Reshaping a minibinder for a Vibrio DUF2799 protein

The target is a DUF2799 domain-containing protein from Vibrio.

Target sequence: MKYYLLLAGLLAGCSSQAPMSDDSNAWQNYGFEQGKTGQIELTIAELKEQSEHAITDTLYTSYRDGYVAGVQQYCSQDPYELGIRHRPYRGVCDDMNPNFGDRYRQGDAWDDGIMMD

Starting binder: DHLEDVRFTVKFKGKEYIAVIRGNVNYLPSPNLLIGVYVRPKGEKKFHKLLIKVPAKTIEERKKIFDEFVKNREKLAKEFIKKLQ

Predicted structure:
Amino acid sequence: MKYYLLLAGLLAGCSSQAPMSDDSNAWQNYGFEQGKTGQIELTIAELKEQSEHAITDTLYTSYRDGYVAGVQQYCSQDPYELGIRHRPYRGVCDDMNPNFGDRYRQGDAWDDGIMMD
Amino acid sequence: DHLEDVRFTVKFKGKEYIAVIRGNVNYLPSPNLLIGVYVRPKGEKKFHKLLIKVPAKTIEERKKIFDEFVKNREKLAKEFIKKLQ
């Protein structure tokens, strides 16, 4: 019965879905995973649109608290290496670290010139 | 410019390859020395890339480490080419 939710994660096409629960911890963990992977924070309206479960202000606060913690962890990485590896960067660190985007772009340009002999 | 490049050729199983070792020796905002090893068969256009990460915070430390990789560049490139087979 719950195996199809696990398979969605394994298929790598669907990254996450909102919890089907009133459990504040579930919503905090959902937010944390989104922040930790550098996803853009969802608004309460966006969560209501994506979720079959009713979203209260309390559950949204739990989501946002988790997201803030997760994105702080994501933004502690080296943006230059992130760019060298060509991992997507969605701009979520620019407010807390104004150099993050520029360093990401410097790393993303790392391979430039290799094709020239 | 913060990158150092060493371009060379190497022969593996009778085939000649173009190779580059590239490192961020002078890029201090990164906490690591990052070394790119690029190889392609001579006559082809597309490089294959291997990224190596070594903790090294100072330019002096990075230069020592990078120079050691460059000294052993043929072995390093051949090991990478072998993995591509």

All structures and binding outcomes here are computational estimates, and none has been measured.

Problem: The first trial is H2→P + R7→K + P29→E + I59→V. Binder loop residues H2 and P29 touch target Y80 and R103 respectively, H2 with a hydrogen bond. R7 grazes target G113 and I114, and I59 makes no lasting contact. Is this a predicted gain or loss?

Solution: Seemingly a gain, and the variant becomes the current lead. P2 lets go of Y80, while K7 and E29 form salt bridges with target D117 and R103. Charge pairing may explain the gain, though no replacement is isolated.

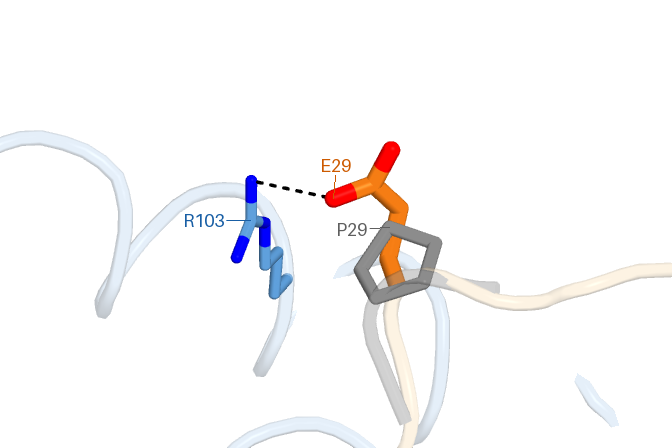
P29→E beside R103, with the old side chain gray, the new one orange and the target blue. Only one of the repeated predictions is pictured each time, with dashes for its possible hydrogen bonds; some don't hold up in repeat predictions, and the text doesn't count them.

Problem: Next comes Y27→I + E29→L + S30→N + L34→I. In the binder's loop, Y27 and S30 hydrogen-bond to target Q106 and D78, and E29 pairs with R103. Strand residue L34 lies against target Y80, E81, I84 and W110. Is predicted binding enhanced?

Solution: No, greatly diminished. N30 and I34 keep their partners, but the Q106 hydrogen bond and R103 salt bridge vanish, possibly leaving the loop poorly anchored.

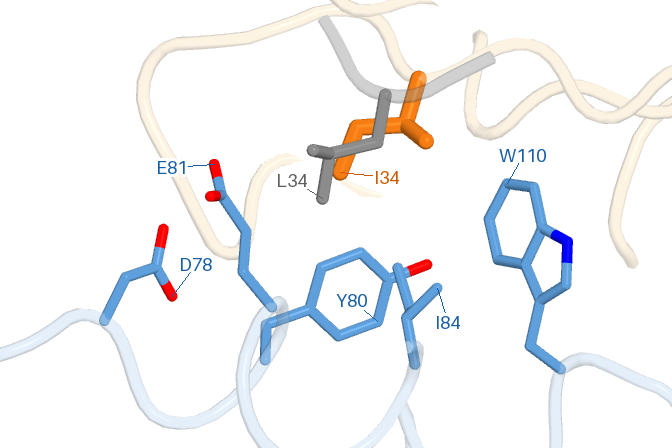
L34→I among target D78, Y80, E81, I84 and W110.

Problem: G36→K adds a side chain where a binder strand just brushes target W110. Is the variant predicted to bind more poorly than the current lead?

Solution: No, about equally, and it is not kept. K36 pairs with target D111 and hydrogen-bonds to the I84 backbone, but binder K49 loses that same backbone bond and L34 leaves W110. The changes may cancel.

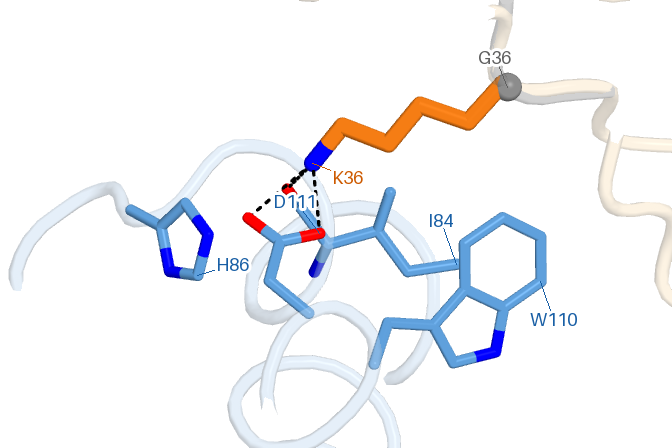
G36→K near target I84, H86, W110 and D111.

Problem: L3→F enlarges a binder loop residue resting on target W110. Does the modelled complex tighten or loosen?

Solution: It loosens. F3 touches both Y80 and W110, but binder Y27 and L34 lose nonpolar contact with target Q106 and W110 respectively. The ring may unsettle its neighbours in this setting.

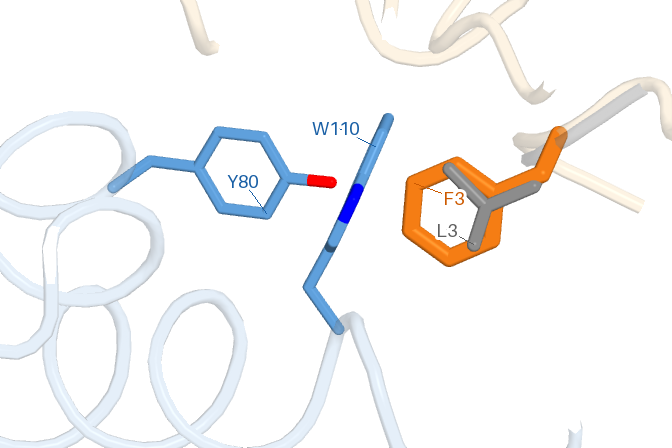
L3→F beside target Y80 and W110.

Problem: L51→Q alters a binder strand residue lying against target I84 and R85. Any predicted binding penalty?

Solution: Yes, a penalty. Q51 keeps I84 but loses R85. Leucine probably fits better against isoleucine and the hydrocarbon stem of arginine than a polar amide does.

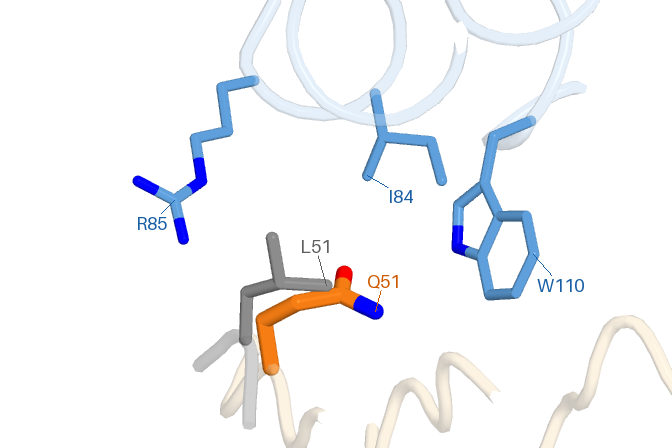
L51→Q near target I84, R85 and W110.

Problem: Consider N24→I + Y38→K + K49→Y + L51→E. Binder N24 touches target Y80, Y38 hydrogen-bonds to D111, K49 pairs with D111, and L51 covers I84 and R85. Does predicted binding improve?

Solution: No, it regresses sharply, and the binder cannot be placed reliably. Replacing both partners of D111 while putting a charge beside I84 is a plausible cause.

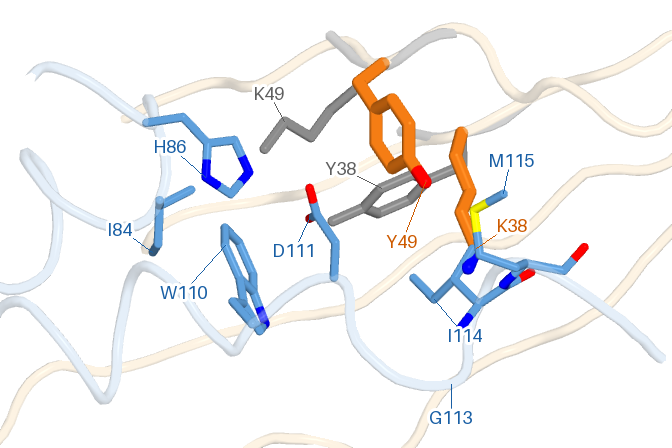
K49→Y + Y38→K overlaid on the current lead's pose, near target I84, W110, D111 and I114.

Problem: In G36→R + F47→K, binder G36 skims target W110, and loop residue F47 rests on I114 and M115. Would you expect a gain or a loss?

Solution: Seemingly a large loss. R36 pairs with target D111 and several binder residues reach M116, but R22, N24 and Y27 lose contacts with target I114, Y80 and Q106. The new contacts may come at the expense of the overall fit.

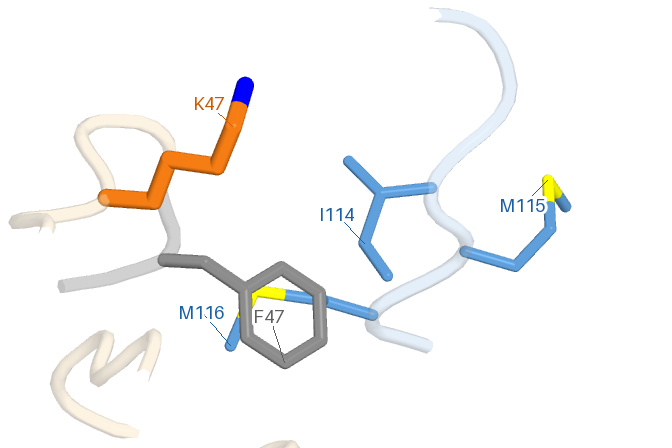
F47→K beside target I114, M115 and M116.

Problem: Y27→D removes a binder loop ring that touches target Y80 and hydrogen-bonds to Q106. Is binding enhanced in the model?

Solution: No, essentially unaltered, so Y27 stays. D27 forms a salt bridge with target R103, which also gains a hydrogen bond from binder S30. These may offset the lost Y80 and Q106 contacts.

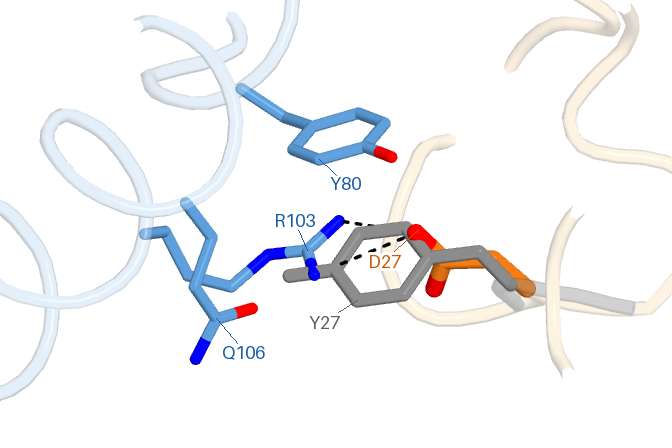
Y27→D near target Y80, R103 and Q106.

Problem: S30→R + K49→Y changes the binder's hydrogen-bond partner for target D78 and its salt-bridge partner for D111. Is this a poorer predicted binder?

Solution: Yes, far poorer, with no dependable placement on the target. Both variants containing Y49 behave this way, suggesting that the lysine matters, though it is never replaced alone.

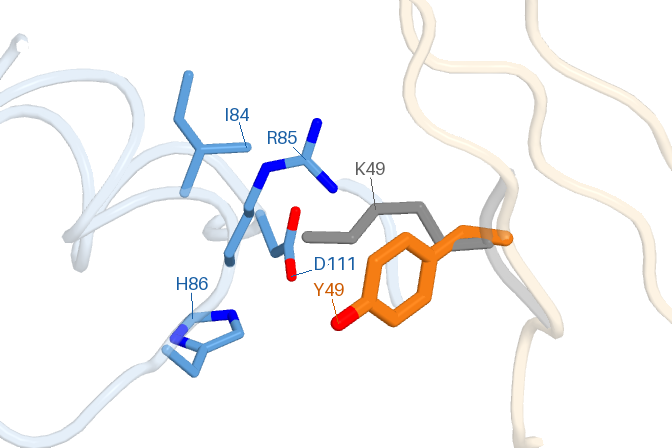
K49→Y overlaid on the current lead's pose, near target I84, R85, H86 and D111.

Problem: F47→S shrinks the binder loop residue on target I114 and M115. Does the modelled complex tighten or loosen?

Solution: It tightens, and the current lead now carries S47. Serine still touches M115, and binder R40 gains a hydrogen bond to the M115 backbone. A small side chain may give the target's tail room to settle.

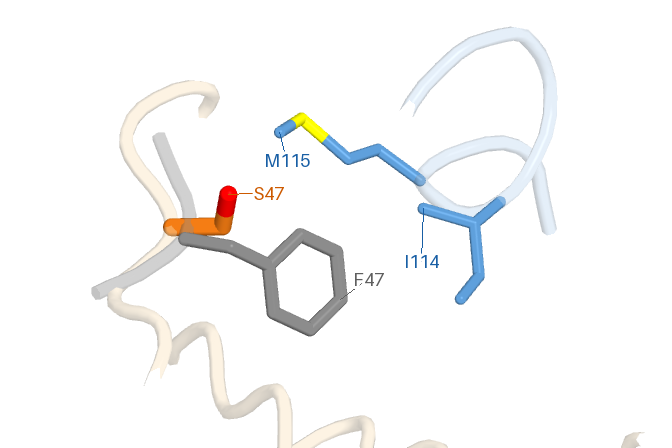
F47→S beside target I114 and M115.

Problem: P31→R replaces a binder loop proline that sits against target D78. Is a binding penalty expected?

Solution: Yes, a heavy one. R31 hydrogen-bonds to the backbone of target S76 instead of pairing with D78. Proline's rigidity may be what holds this loop in shape.

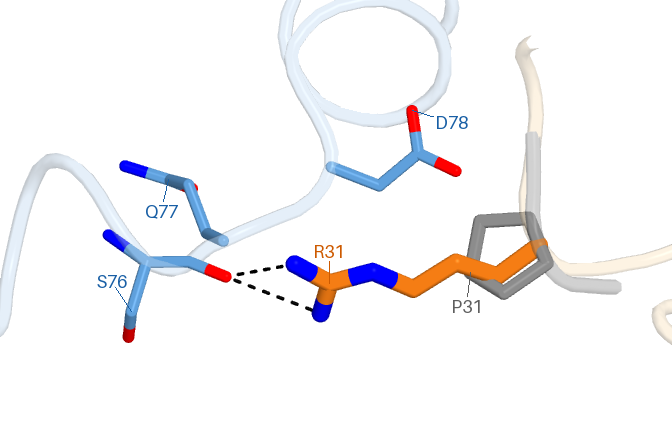
P31→R near target S76, Q77 and D78.

Problem: Y38→R changes a binder strand residue that hydrogen-bonds to target D111 and touches I114. Is that a predicted improvement?

Solution: No, a regression. R38 forms a salt bridge with D111 and reaches M115, but gives up I114. Tyrosine probably suits this spot by offering both a hydroxyl and a nonpolar ring.

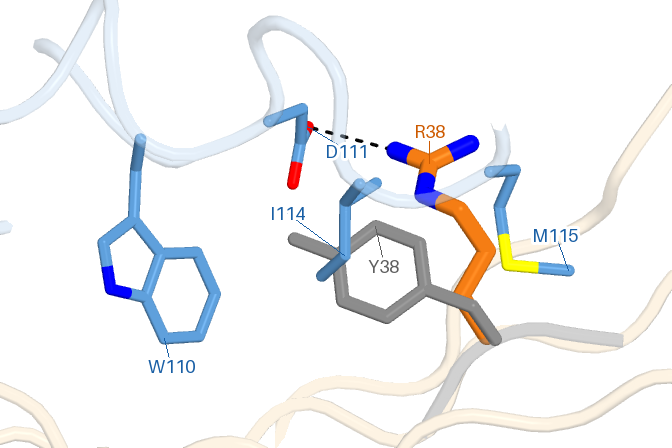
Y38→R among target W110, D111, I114 and M115.

Problem: Take L34→I + Y38→L + R40→I + S47→G. Binder L34 touches target Y80, E81 and I84, Y38 bonds to D111, R40 holds D117 and the M115 backbone, and S47 meets M115. A predicted gain or loss?

Solution: Seemingly a loss. I34 leaves Y80, G47 has no lasting partner, and L38 and I40 shift to target D112 and G113. Their nonpolar side chains cannot supply the former polar bonds, which may contribute.

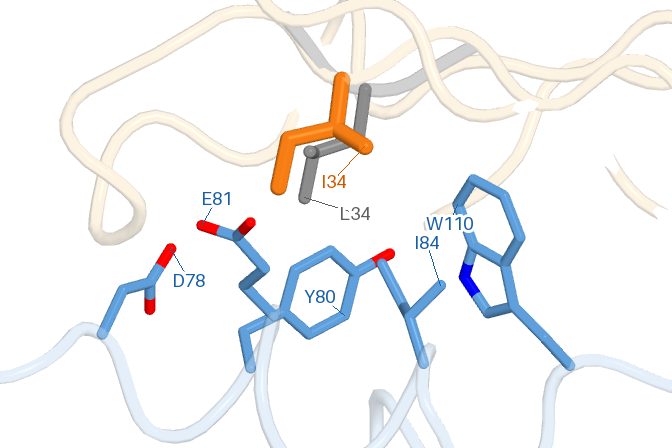
L34→I near target D78, Y80, E81, I84 and W110.

Problem: In L3→F + L34→F, binder L3 by now only grazes target Y80, while L34 lies against Y80, E81 and I84. Is predicted binding enhanced?

Solution: Yes, enhanced, and both join the current lead. F3 reaches target W110 and F34 keeps leucine's partners, although binder R40 and K49 lose hydrogen bonds to the target backbone. The rings may fill this largely nonpolar patch better. F3 alone hurt an earlier design, so context seems to matter, and F34 is untested alone.

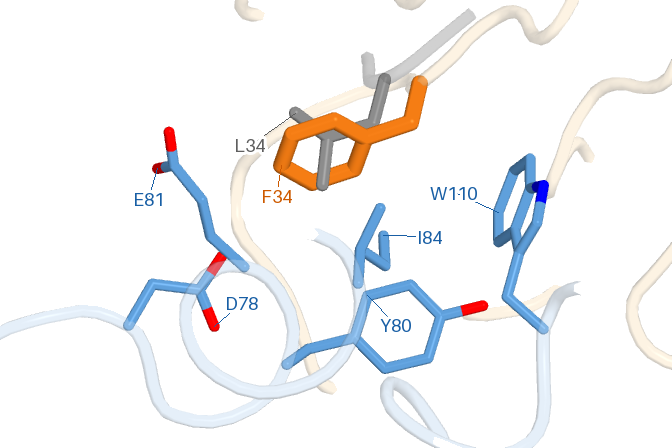
L34→F among target D78, Y80, E81, I84 and W110.

Problem: Now try I18→V + N24→D + N32→D + L51→A. Binder I18 touches target M115, N24 meets Y80, N32 brushes D78 and E81, and L51 covers I84 and R85. Is the variant predicted to bind more poorly?

Solution: Yes, much more poorly, and its position on the target is uncertain. The new aspartates may repel the acidic D78 and E81, while the smaller side chains give up nonpolar surface.

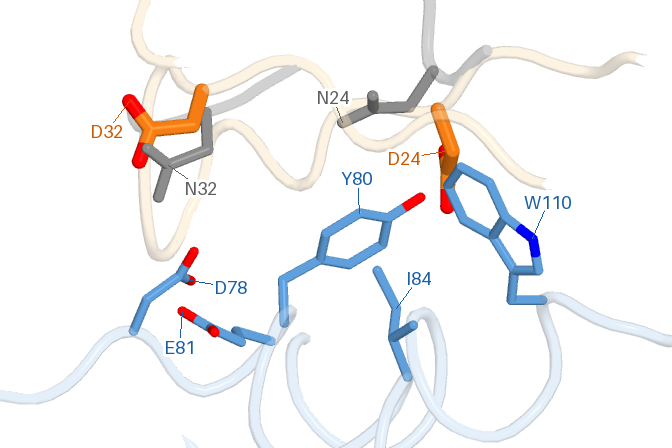
N24→D + N32→D overlaid on the current lead's pose, near target D78, Y80 and E81.

Problem: The trial is F3→N + A19→R + N24→H + K53→H. Binder F3 and N24 touch target W110 and Y80, strand residue K53 pairs with E81, and A19 has no lasting partner. Does the modelled complex tighten or loosen?

Solution: It loosens greatly, and no trustworthy arrangement emerges. Removing the ring beside W110 and the charge beside E81 could both contribute.

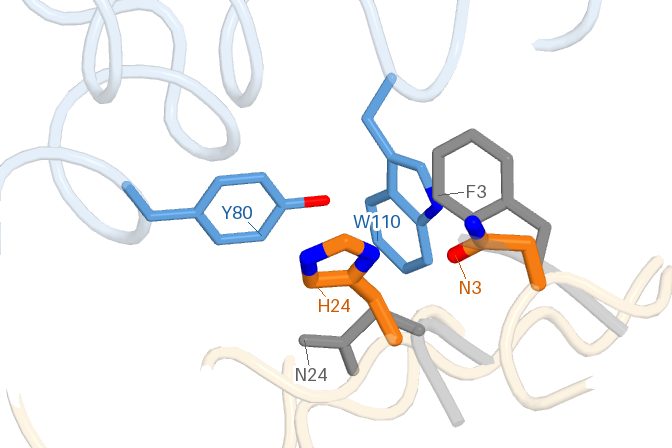
N24→H + F3→N near target Y80 and W110.

Problem: G36→K + V59→A changes the binder glycine that skims target W110 and a helix residue with no lasting target contact. Any predicted penalty?

Solution: None, and no bonus either, so neither is kept. K36 again touches W110 and pairs with D111, perhaps adding little because binder Y38 and K49 already engage that aspartate.

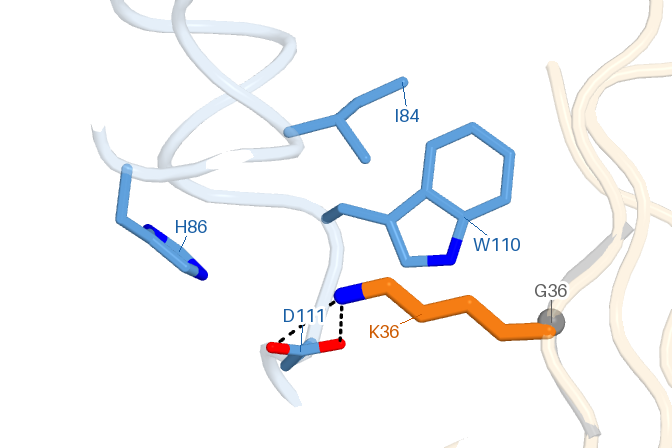
G36→K near target I84, H86, W110 and D111.

Problem: In D5→V + L51→Y, binder strand residue D5 lightly touches target I114, and L51 lies against I84 and R85. Does predicted binding improve?

Solution: No, it falls steeply. V5 still only brushes I114, while Y51 leaves R85 to touch W110 and hydrogen-bond to D111. Q51 also lost R85, hinting that leucine's fit matters, though V5 may share the blame.

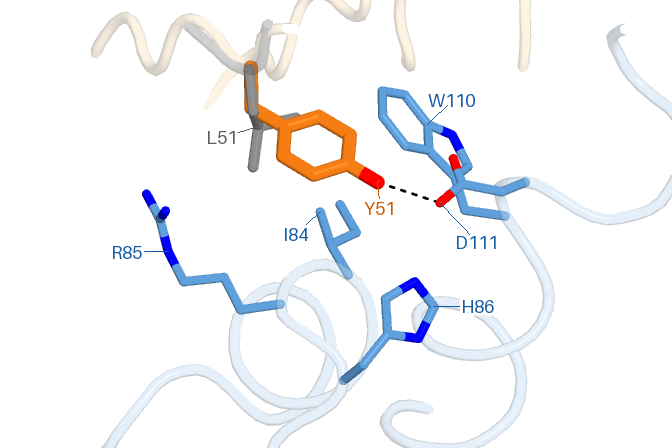
L51→Y among target I84, R85, H86, W110 and D111.

The best design overall carries H2→P + L3→F + R7→K + P29→E + L34→F + F47→S + I59→V. It has a confidently modelled interface and is predicted to bind far better than the starting binder.

Final binder: DPFEDVKFTVKFKGKEYIAVIRGNVNYLESPNLFIGVYVRPKGEKKSHKLLIKVPAKTVEERKKIFDEFVKNREKLAKEFIKKLQ

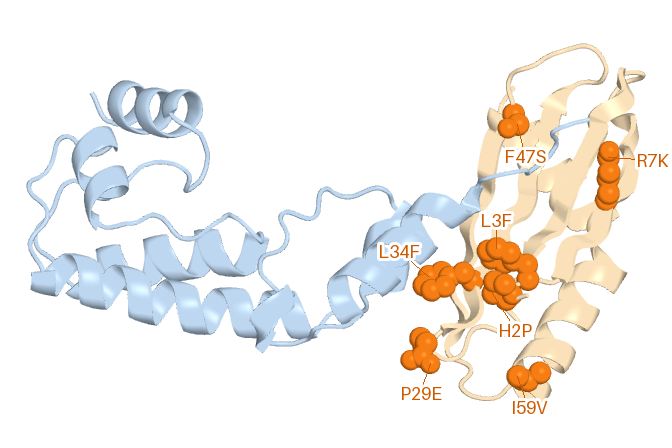
The final complex, with the target pale blue, the binder pale orange and the changed side chains as orange spheres.

The predictions favor nonpolar cover for target Y80, I84 and W110, supplied by binder F3 and F34 together, with L51 spanning target I84 and R85. Around this patch they favor complementary polar groups: binder Y38 and K49 for target D111, K53 for E81, E29 for R103, and S30 with a rigid P31 for D78. Binder position 27 accepts tyrosine or aspartate. Near target I114 and M115, they favor a small serine at binder position 47, with I18, V20, R22 and R40 holding the tail.

The predictions discourage glutamine at binder position 51 and arginine at 31 or 38, and lysine at 36 brings no benefit. Combined replacements also caution, less conclusively, against tyrosine at 49 or 51, arginine at 36 with lysine at 47, and new acids near target D78 and E81. An added salt bridge seems to offer little when it displaces contacts already in place.